Student: The target is a glyoxalase from Flavobacteriaceae: MSVNSRDEKIIQIRPEISSAQVLGDTSSIEAFQNTVLRPLLKFQNEHIVSTFLTELKNKKQDFNQLNNLEKTSSIDNHFKSNMALKQQLLGIVIGLFTAKELITYHKDSSIFNKRIFSMLKERLKDQLISLN

The starting binder is: SNEIKESLHNVDLLVRRIKFTAEDEQELEEKREQLAKIGRKFYRKLLRFLRAGEGMQKKLERAKRRLERIYRKVFGKSVEADVEAEQ

The two are predicted to dock like this:
């Protein structure tokens, strides 16, 4: 375990995700997802959303006029082809890893990146697409 | 048919939120209640289209079966039964 005060503060700011146990998590990547990624994505929610919305504004995309299928496609397409945005969002998440978590991440970064991008997409859909 | 497609998409989005983004028991229950509400509303809409006899019966029946399958998986009971209980 890291003993530096930065890592202690990073752990302390993470919200609890009580529903993580309901998903039946058993693998090491699922454990990392539930104990590290979900808390960090929740903590960083405002920055994740604001960063995506700023990108839409900079590209002059009128997201709010889209229906839910089109909003879903817009989010999916940015994660397929907008590499600058993807790296920016990835940095928002990775920047709050502890030293030990960063070491774990670098051992299998392509696998973790795939999971992080999937989770970011679902979070943006949850936060930006109204269901009524 | 665009309306049916959008309704199915909204059901799928909410199922994904339940599976992947709900973060505590209160939020999970709120999303489950929203899914039940949207599911019953969509089921009533499908029944209205089927009663009207406007064509697309095969597509409408397929959508109805898919909705019933999703609803049973999440709630362990029929959306048809819940819609009937509300009326």
């Amino acid at each position: 375990m890291s003993v530096n005060s930065r890592d202690e503060k990073i752990i302390q700011i993470r919200p609890e995700i009580s529903s993580a146990q309901v998903l039946g998590d058993t693998s090491s990547i699922e454990a990392f997802q539930n104990t590290v990624l979900r808390p960090l994505l929740k903590f960083q929610n405002e920055h994740i959303v604001s960063t995506f919305l700023t990108e839409l504004k900079n590209k002059k995309q009128d997201f709010n006029q889209l229906n839910n299928l089109e909003k879903t496609s817009s989010i999916d397409n940015h994660f397929k082809s907008n590499m600058a945005l993807k790296q920016q969002l990835l940095g928002i998440v990775i920047g709050l890893f502890t030293a030990k978590e960063l070491i774990t991440y670098h051992k299998d970064s392509s696998i973790f990146n795939k999971r992080i991008f999937s989770m970011l997409k679902e979070r943006l859909k949850d936060q930006l697409i109204s269901l009524n | 048919s665009n309306e049916i497609k959008e309704s199915l998409h909204n059901v799928d989005l909410l199922v994904r939120r339940i599976k992947f983004t709900a973060e505590d028991e209160q939020e999970l229950e709120e999303k489950r209640e929203q899914l039940a509400k949207i599911g019953r509303k969509f089921y009533r809409k499908l029944l209205r289209f089927l009663r009207a006899g406007e064509g697309m019966q095969k597509k409408l029946e397929r959508a109805k079966r898919r909705l019933e399958r999703i609803y049973r998986k999440v709630f362990g009971k029929s959306v048809e039964a819940d819609v009937e209980a509300e009326q």

How does it sit?

Tutor: Mostly along its first helix. The binder's H9 lies against the target's N68, L69 and T72, its L13 and L14 meet target L131, and its R17 pairs with target D126. At the helix's end, binder E23 forms salt bridges with target K42 and R123. All structures and outcomes here are computed, not measured. Each variant is compared with the reference, the best design so far.

Student: After mutating E to Y at position 6, does binding go down?

Tutor: No, it is predicted to stay level. E6 rests against the target's N67, while tyrosine hydrogen-bonds to it and reaches L69. Binder A22 loses a backbone hydrogen bond to target R38, perhaps offsetting that gain.

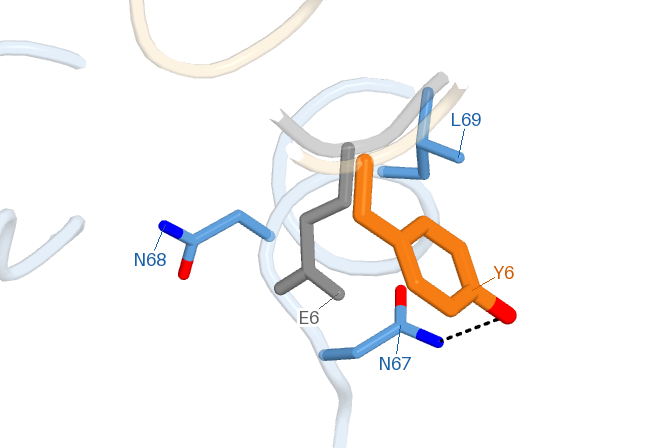
E to Y at position 6, with the old side chain gray, the new one orange, and target N67, N68 and L69 blue. The close-ups each come from a single predicted structure, whose polar contacts are dashed; the description keeps to bonds found in a majority of the models.

Student: What is the effect of N to T at position 10 with E to V at position 23?

Tutor: Negative, by prediction. T10 gives up a hydrogen bond to target N68, and uncharged V23 loses the salt bridges to target K42 and R123. Either loss could be responsible.

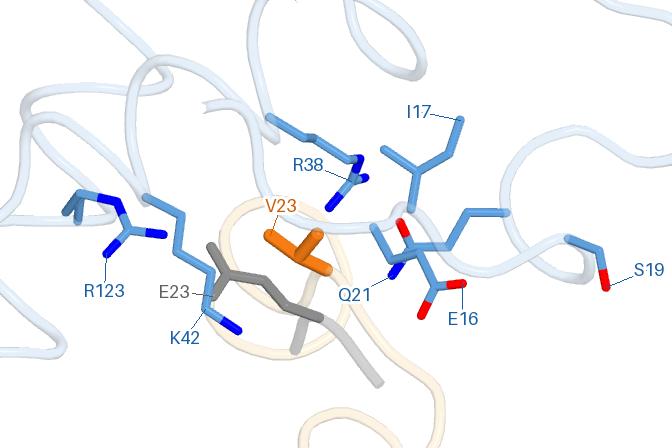
E to V at position 23, near target I17, R38, K42 and R123.

Student: Is R to V at position 17 likely to gain or lose affinity?

Tutor: Likely to lose a great deal. Arginine pairs with the target's D126 and hydrogen-bonds to the backbone of K125, D126 and I129. Short, nonpolar valine can do neither, which probably explains why no reliable binding arrangement emerges.

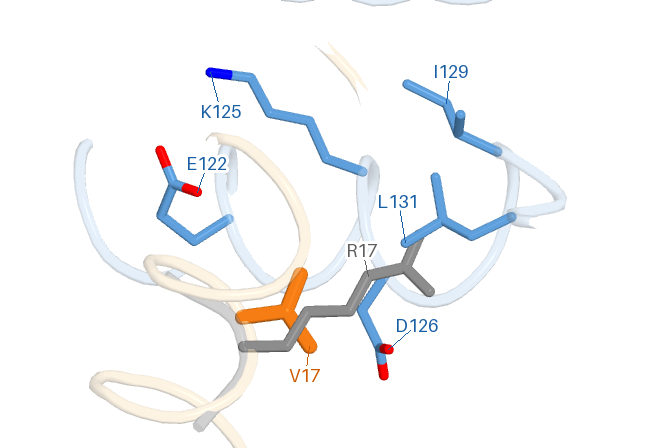
R to V at position 17, near target K125, D126, I129 and L131.

Student: With only L to Q at position 14 and D to W at position 24, would binding remain the same?

Tutor: No, predicted binding falls sharply, and the binder cannot be placed with confidence. L14 has a nonpolar contact with target L131, while loop residue D24 only grazes target S18 and S19. The polar glutamine or the bulky tryptophan could be to blame.

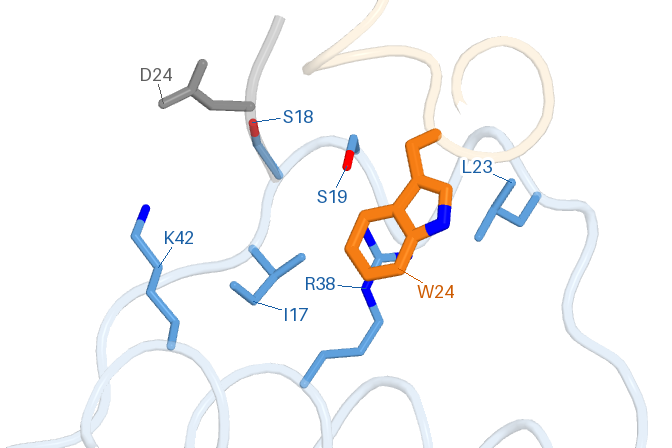
D to W at position 24, laid onto the earlier pose, near target S18, S19 and K42.

Student: Does E to D at position 6 with D to T at position 24 lower binding?

Tutor: No, the prediction is about level. The shorter D6 leaves target N67 and just brushes L69. T24, like the aspartate before it, stays at the fringe, so little seems to be at stake.

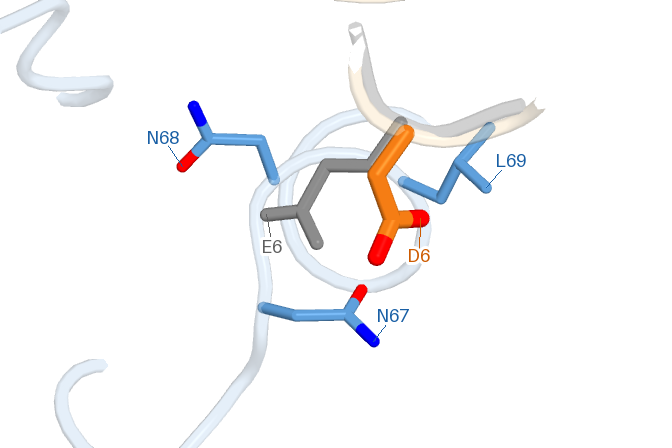
E to D at position 6, near target N67, N68 and L69.

Student: What is the effect of D to E at position 24 with K to F at position 31?

Tutor: Strongly negative in the prediction, with no dependable placement. Phenylalanine cannot keep the salt bridge from K31, on the second helix, to target D126. That is a plausible cause, but E24 is not tested separately.

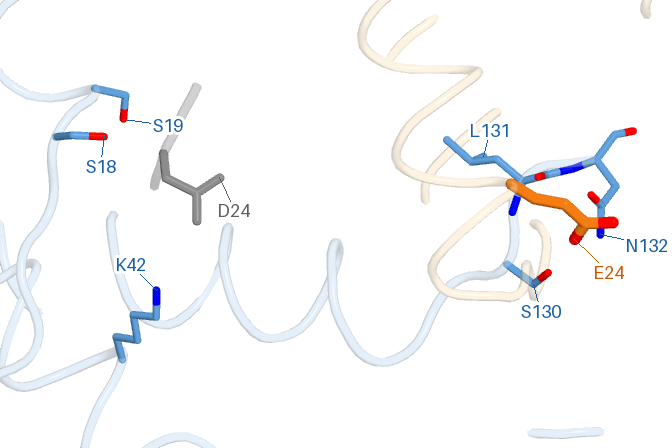
D to E at position 24, laid onto the earlier pose, near target S18, S19 and K42.

Student: Should D to H at position 24 gain or lose affinity?

Tutor: Likely neither. Histidine lies against target R38 and hydrogen-bonds to it, but contacts elsewhere come and go, including a lost one between binder N10 and target L131. The exchange appears even.

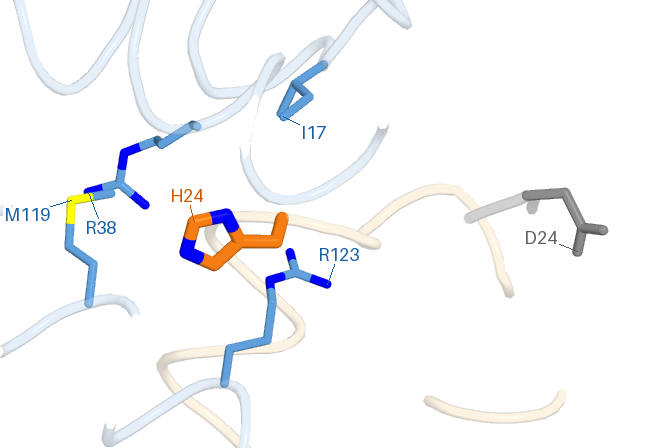
D to H at position 24, with the old binder laid onto the new pose, near target I17 and R38.

Student: If E to L at position 6 were the only difference, would binding remain the same?

Tutor: No, it is predicted to increase, and this variant becomes the reference. Leucine keeps the contact with target N67 and adds L69, a nonpolar partner that may suit it. Tyrosine reaches L69 too without a gain, so that contact alone is not enough.

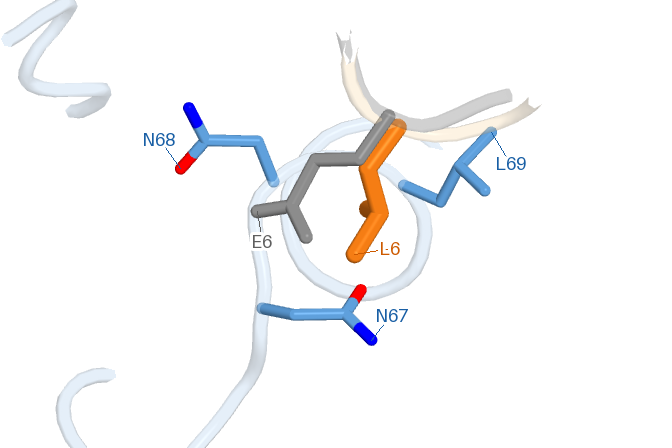
E to L at position 6, near target N67, N68 and L69.

Student: After F to R at position 20, does binding go down?

Tutor: Yes, in the prediction. The backbone hydrogen bond to target R38 survives, but the ring's contact with target E122 disappears. Arginine finds no salt bridge here, so it seems to offer nothing in return.

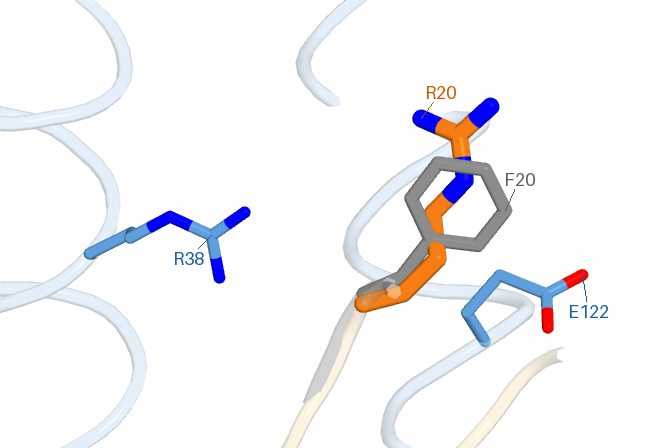
F to R at position 20, near target R38 and E122.

Student: And the effect of L to I at position 13 with T to I at position 21?

Tutor: Strongly negative, as modelled. Binder I13 keeps target L131 but loses I129, while I21 touches target E122 and D126 as threonine does. Branching near the backbone may fit position 13 poorly, or a nonpolar group may be unwelcome beside those acids.

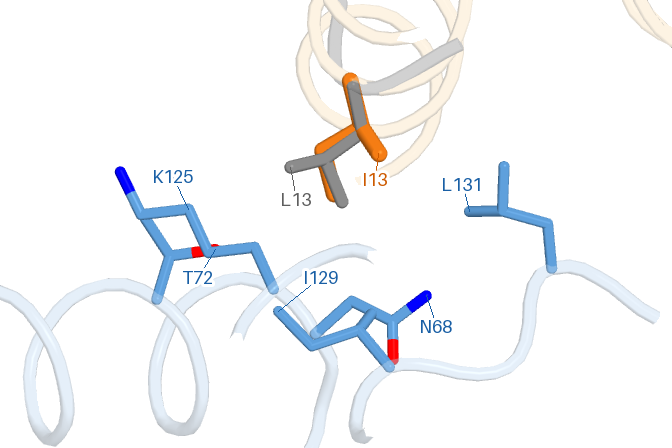
L to I at position 13, near target I129 and L131.

Student: Is F to R at position 20 with T to H at position 21 likely to gain or lose affinity?

Tutor: Likely to gain greatly, and both mutations enter the reference. The binder settles differently: R20 lies along target E122 and forms a salt bridge with D126, and binder E23 pairs with target R38. H21 makes no lasting contact, leaving the acids that T21 touches. Since R20 alone is unfavorable, histidine may make room for it, though H21 is never tested alone.

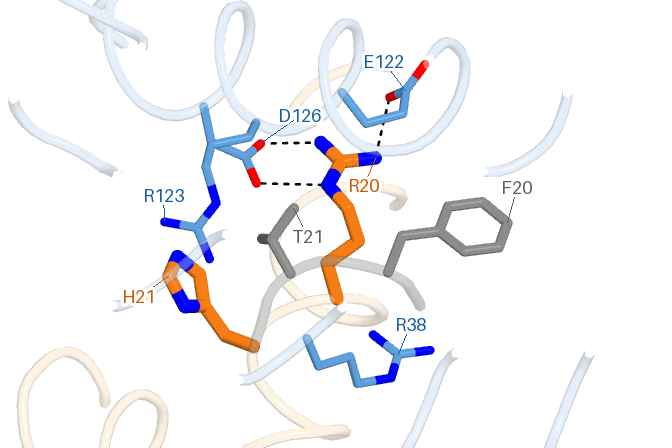
F to R at position 20 and T to H at position 21, near target R38, E122, R123 and D126.

Student: With just E to I at position 25, would binding remain the same?

Tutor: No, a large decrease is predicted. At the start of the second helix, E25 shares a backbone hydrogen bond with target S18. Isoleucine still touches S18 but loses that bond, and binder D24 leaves target I17. The side chain may influence how the backbone meets this target loop.

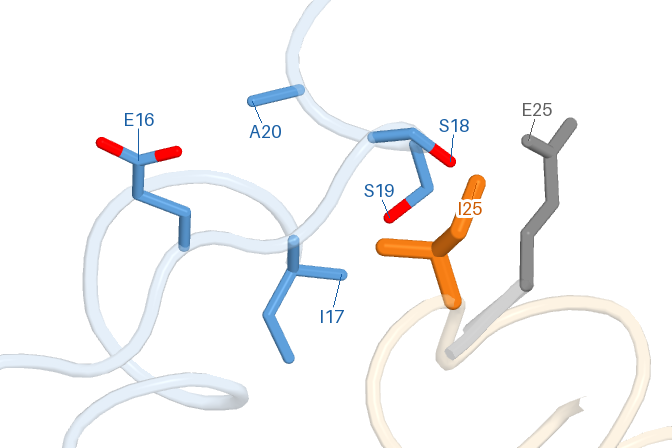
E to I at position 25, near target I17, S18 and S19.

Student: Does R to Y at position 20 lower binding?

Tutor: Yes, steeply, by prediction. Tyrosine loses target E122 and D126, making only a backbone hydrogen bond to R38. The binder moves, and its E23 no longer pairs with that arginine. The charge at position 20 seems to hold this arrangement together.

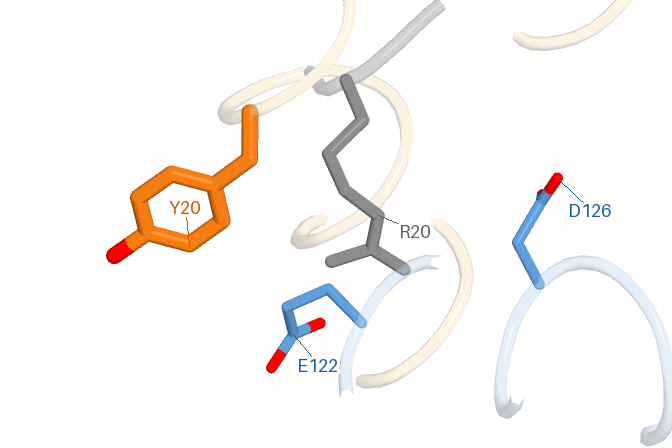
R to Y at position 20, near target E122 and D126.

Student: What is the effect of H to D at position 9 with F to Y at position 42?

Tutor: Strongly negative, as computed. H9 hydrogen-bonds to target T72 and the backbone of N68, whereas the smaller aspartate only skims L69. Binder F42 is marginal to the interface and Y42 has no consistent contact. I suspect position 9, but the pair cannot settle it.

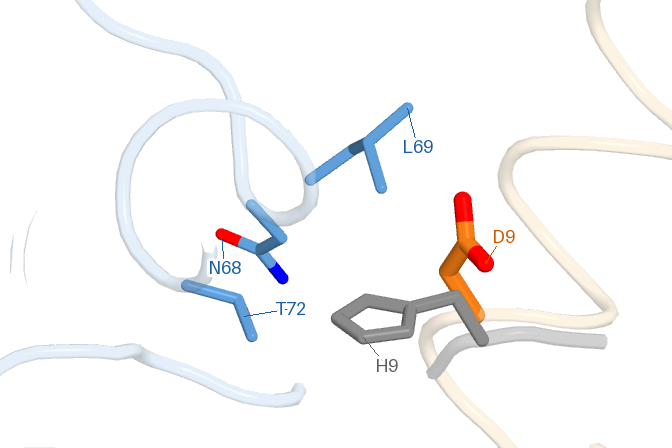
H to D at position 9, near target N68, L69 and T72.

Student: Should E to S at position 23 with E to I at position 25 gain or lose affinity?

Tutor: It is expected to lose a lot. S23 trades the salt bridge with target R38 for hydrogen bonds to S18 and S19, and I25 again loses its backbone bond to S18. I25 is very costly by itself, so we learn only that serine does not rescue it.

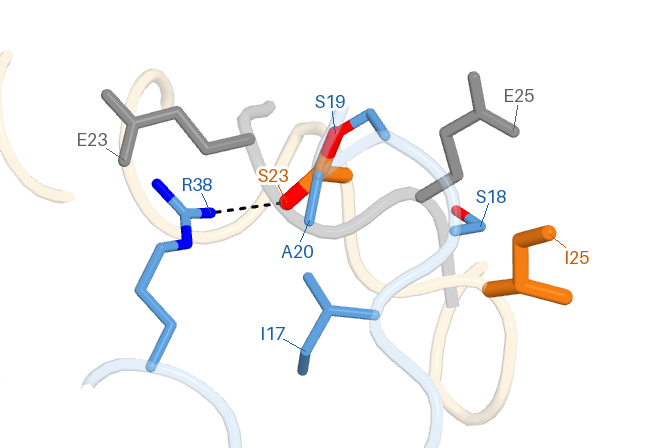
E to S at position 23 and E to I at position 25, near target S18, S19 and R38.

Student: If E to Q at position 27 were the only difference, would binding remain the same?

Tutor: Yes, roughly, in the prediction. Neutral glutamine drops the salt bridge to target K42. Binder D24 also pairs with that lysine in the reference, which may make E27 dispensable.

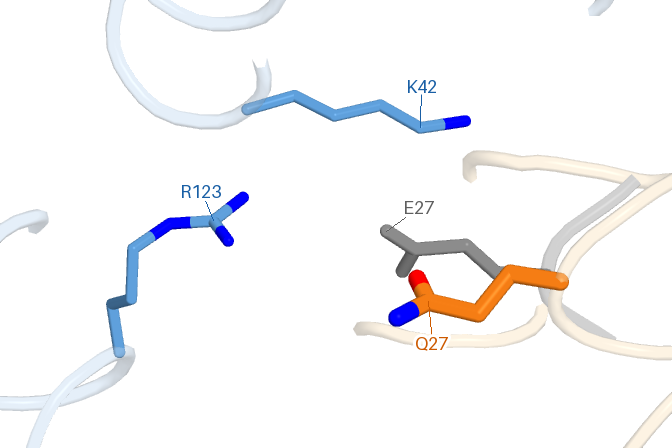
E to Q at position 27, near target K42 and R123.

Student: After L to V at position 13, does binding go down?

Tutor: Yes, predicted binding weakens. Both side chains touch target L131, so the contacts do not explain it. Valine, like isoleucine, branches near the backbone and generally suits helices less well than leucine.

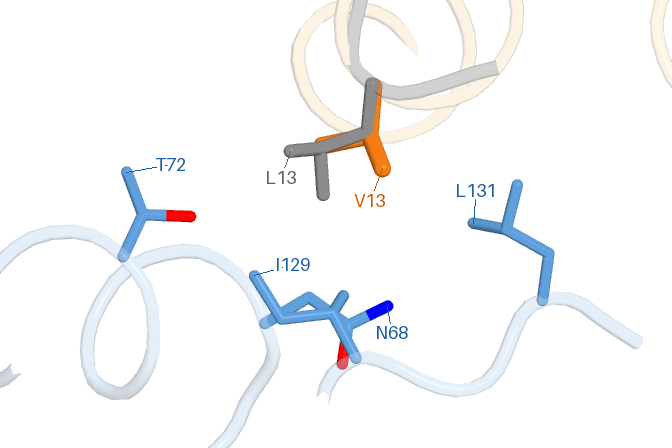
L to V at position 13, near target I129 and L131.

Student: And the effect of L to V at position 6?

Tutor: Negative, as predicted. Leucine touches target N67, while valine appears too short to stay in contact. Farther away, binder E25 also loses its backbone bond to target S18.

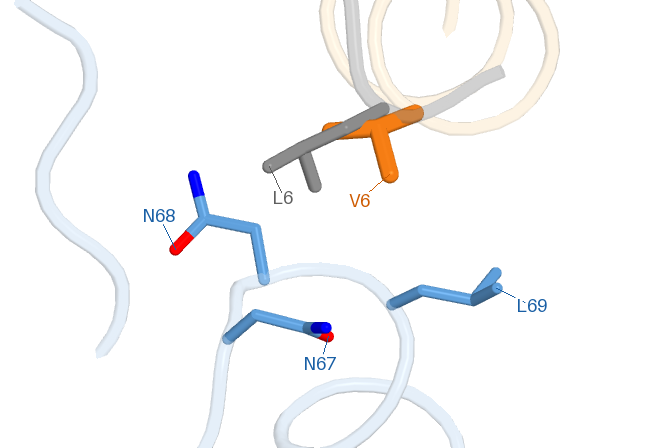
L to V at position 6, near target N67, N68 and L69.

Student: Which design is best overall?

Tutor: The one carrying E to L at position 6, F to R at position 20 and T to H at position 21. It is predicted to bind far better than the start, with a confidently modelled interface: SNEIKLSLHNVDLLVRRIKRHAEDEQELEEKREQLAKIGRKFYRKLLRFLRAGEGMQKKLERAKRRLERIYRKVFGKSVEADVEAEQ

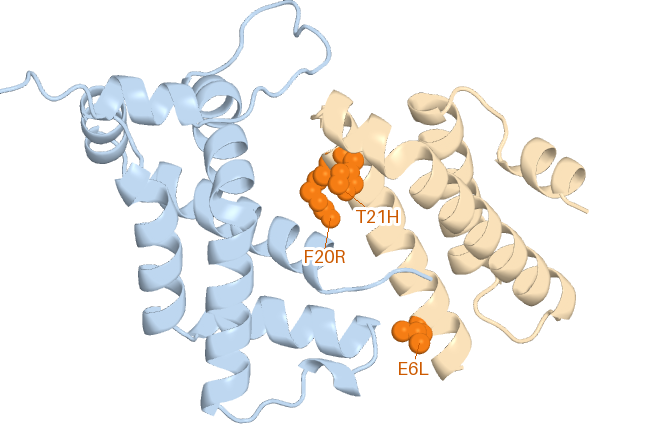
The final complex, with the target pale blue, the binder pale orange, and side chains that differ from the start as orange spheres.

Student: So what does this target want from a binder?

Tutor: The predictions favor positive charge at the target's D126, supplied by arginine at binder positions 17 and 20, the latter accompanied by H21. They favor leucine at position 6, beside target N67, and at position 13, against target L131. Keep E25, whose backbone meets target S18. H9, N10, L14, E23 and K31 also look worth keeping, though each is changed only alongside another mutation. H9 and N10 offer hydrogen bonds around target N68, L14 adds nonpolar contact with L131, and E23 complements target R38.

Positions 24 and 27 tolerate some substitutions. Avoid valine at 6, 13 or 17, isoleucine at 25, and tyrosine in place of R20. A new contact need not improve predicted binding, and a mutation that fails alone can succeed with a changed neighbor.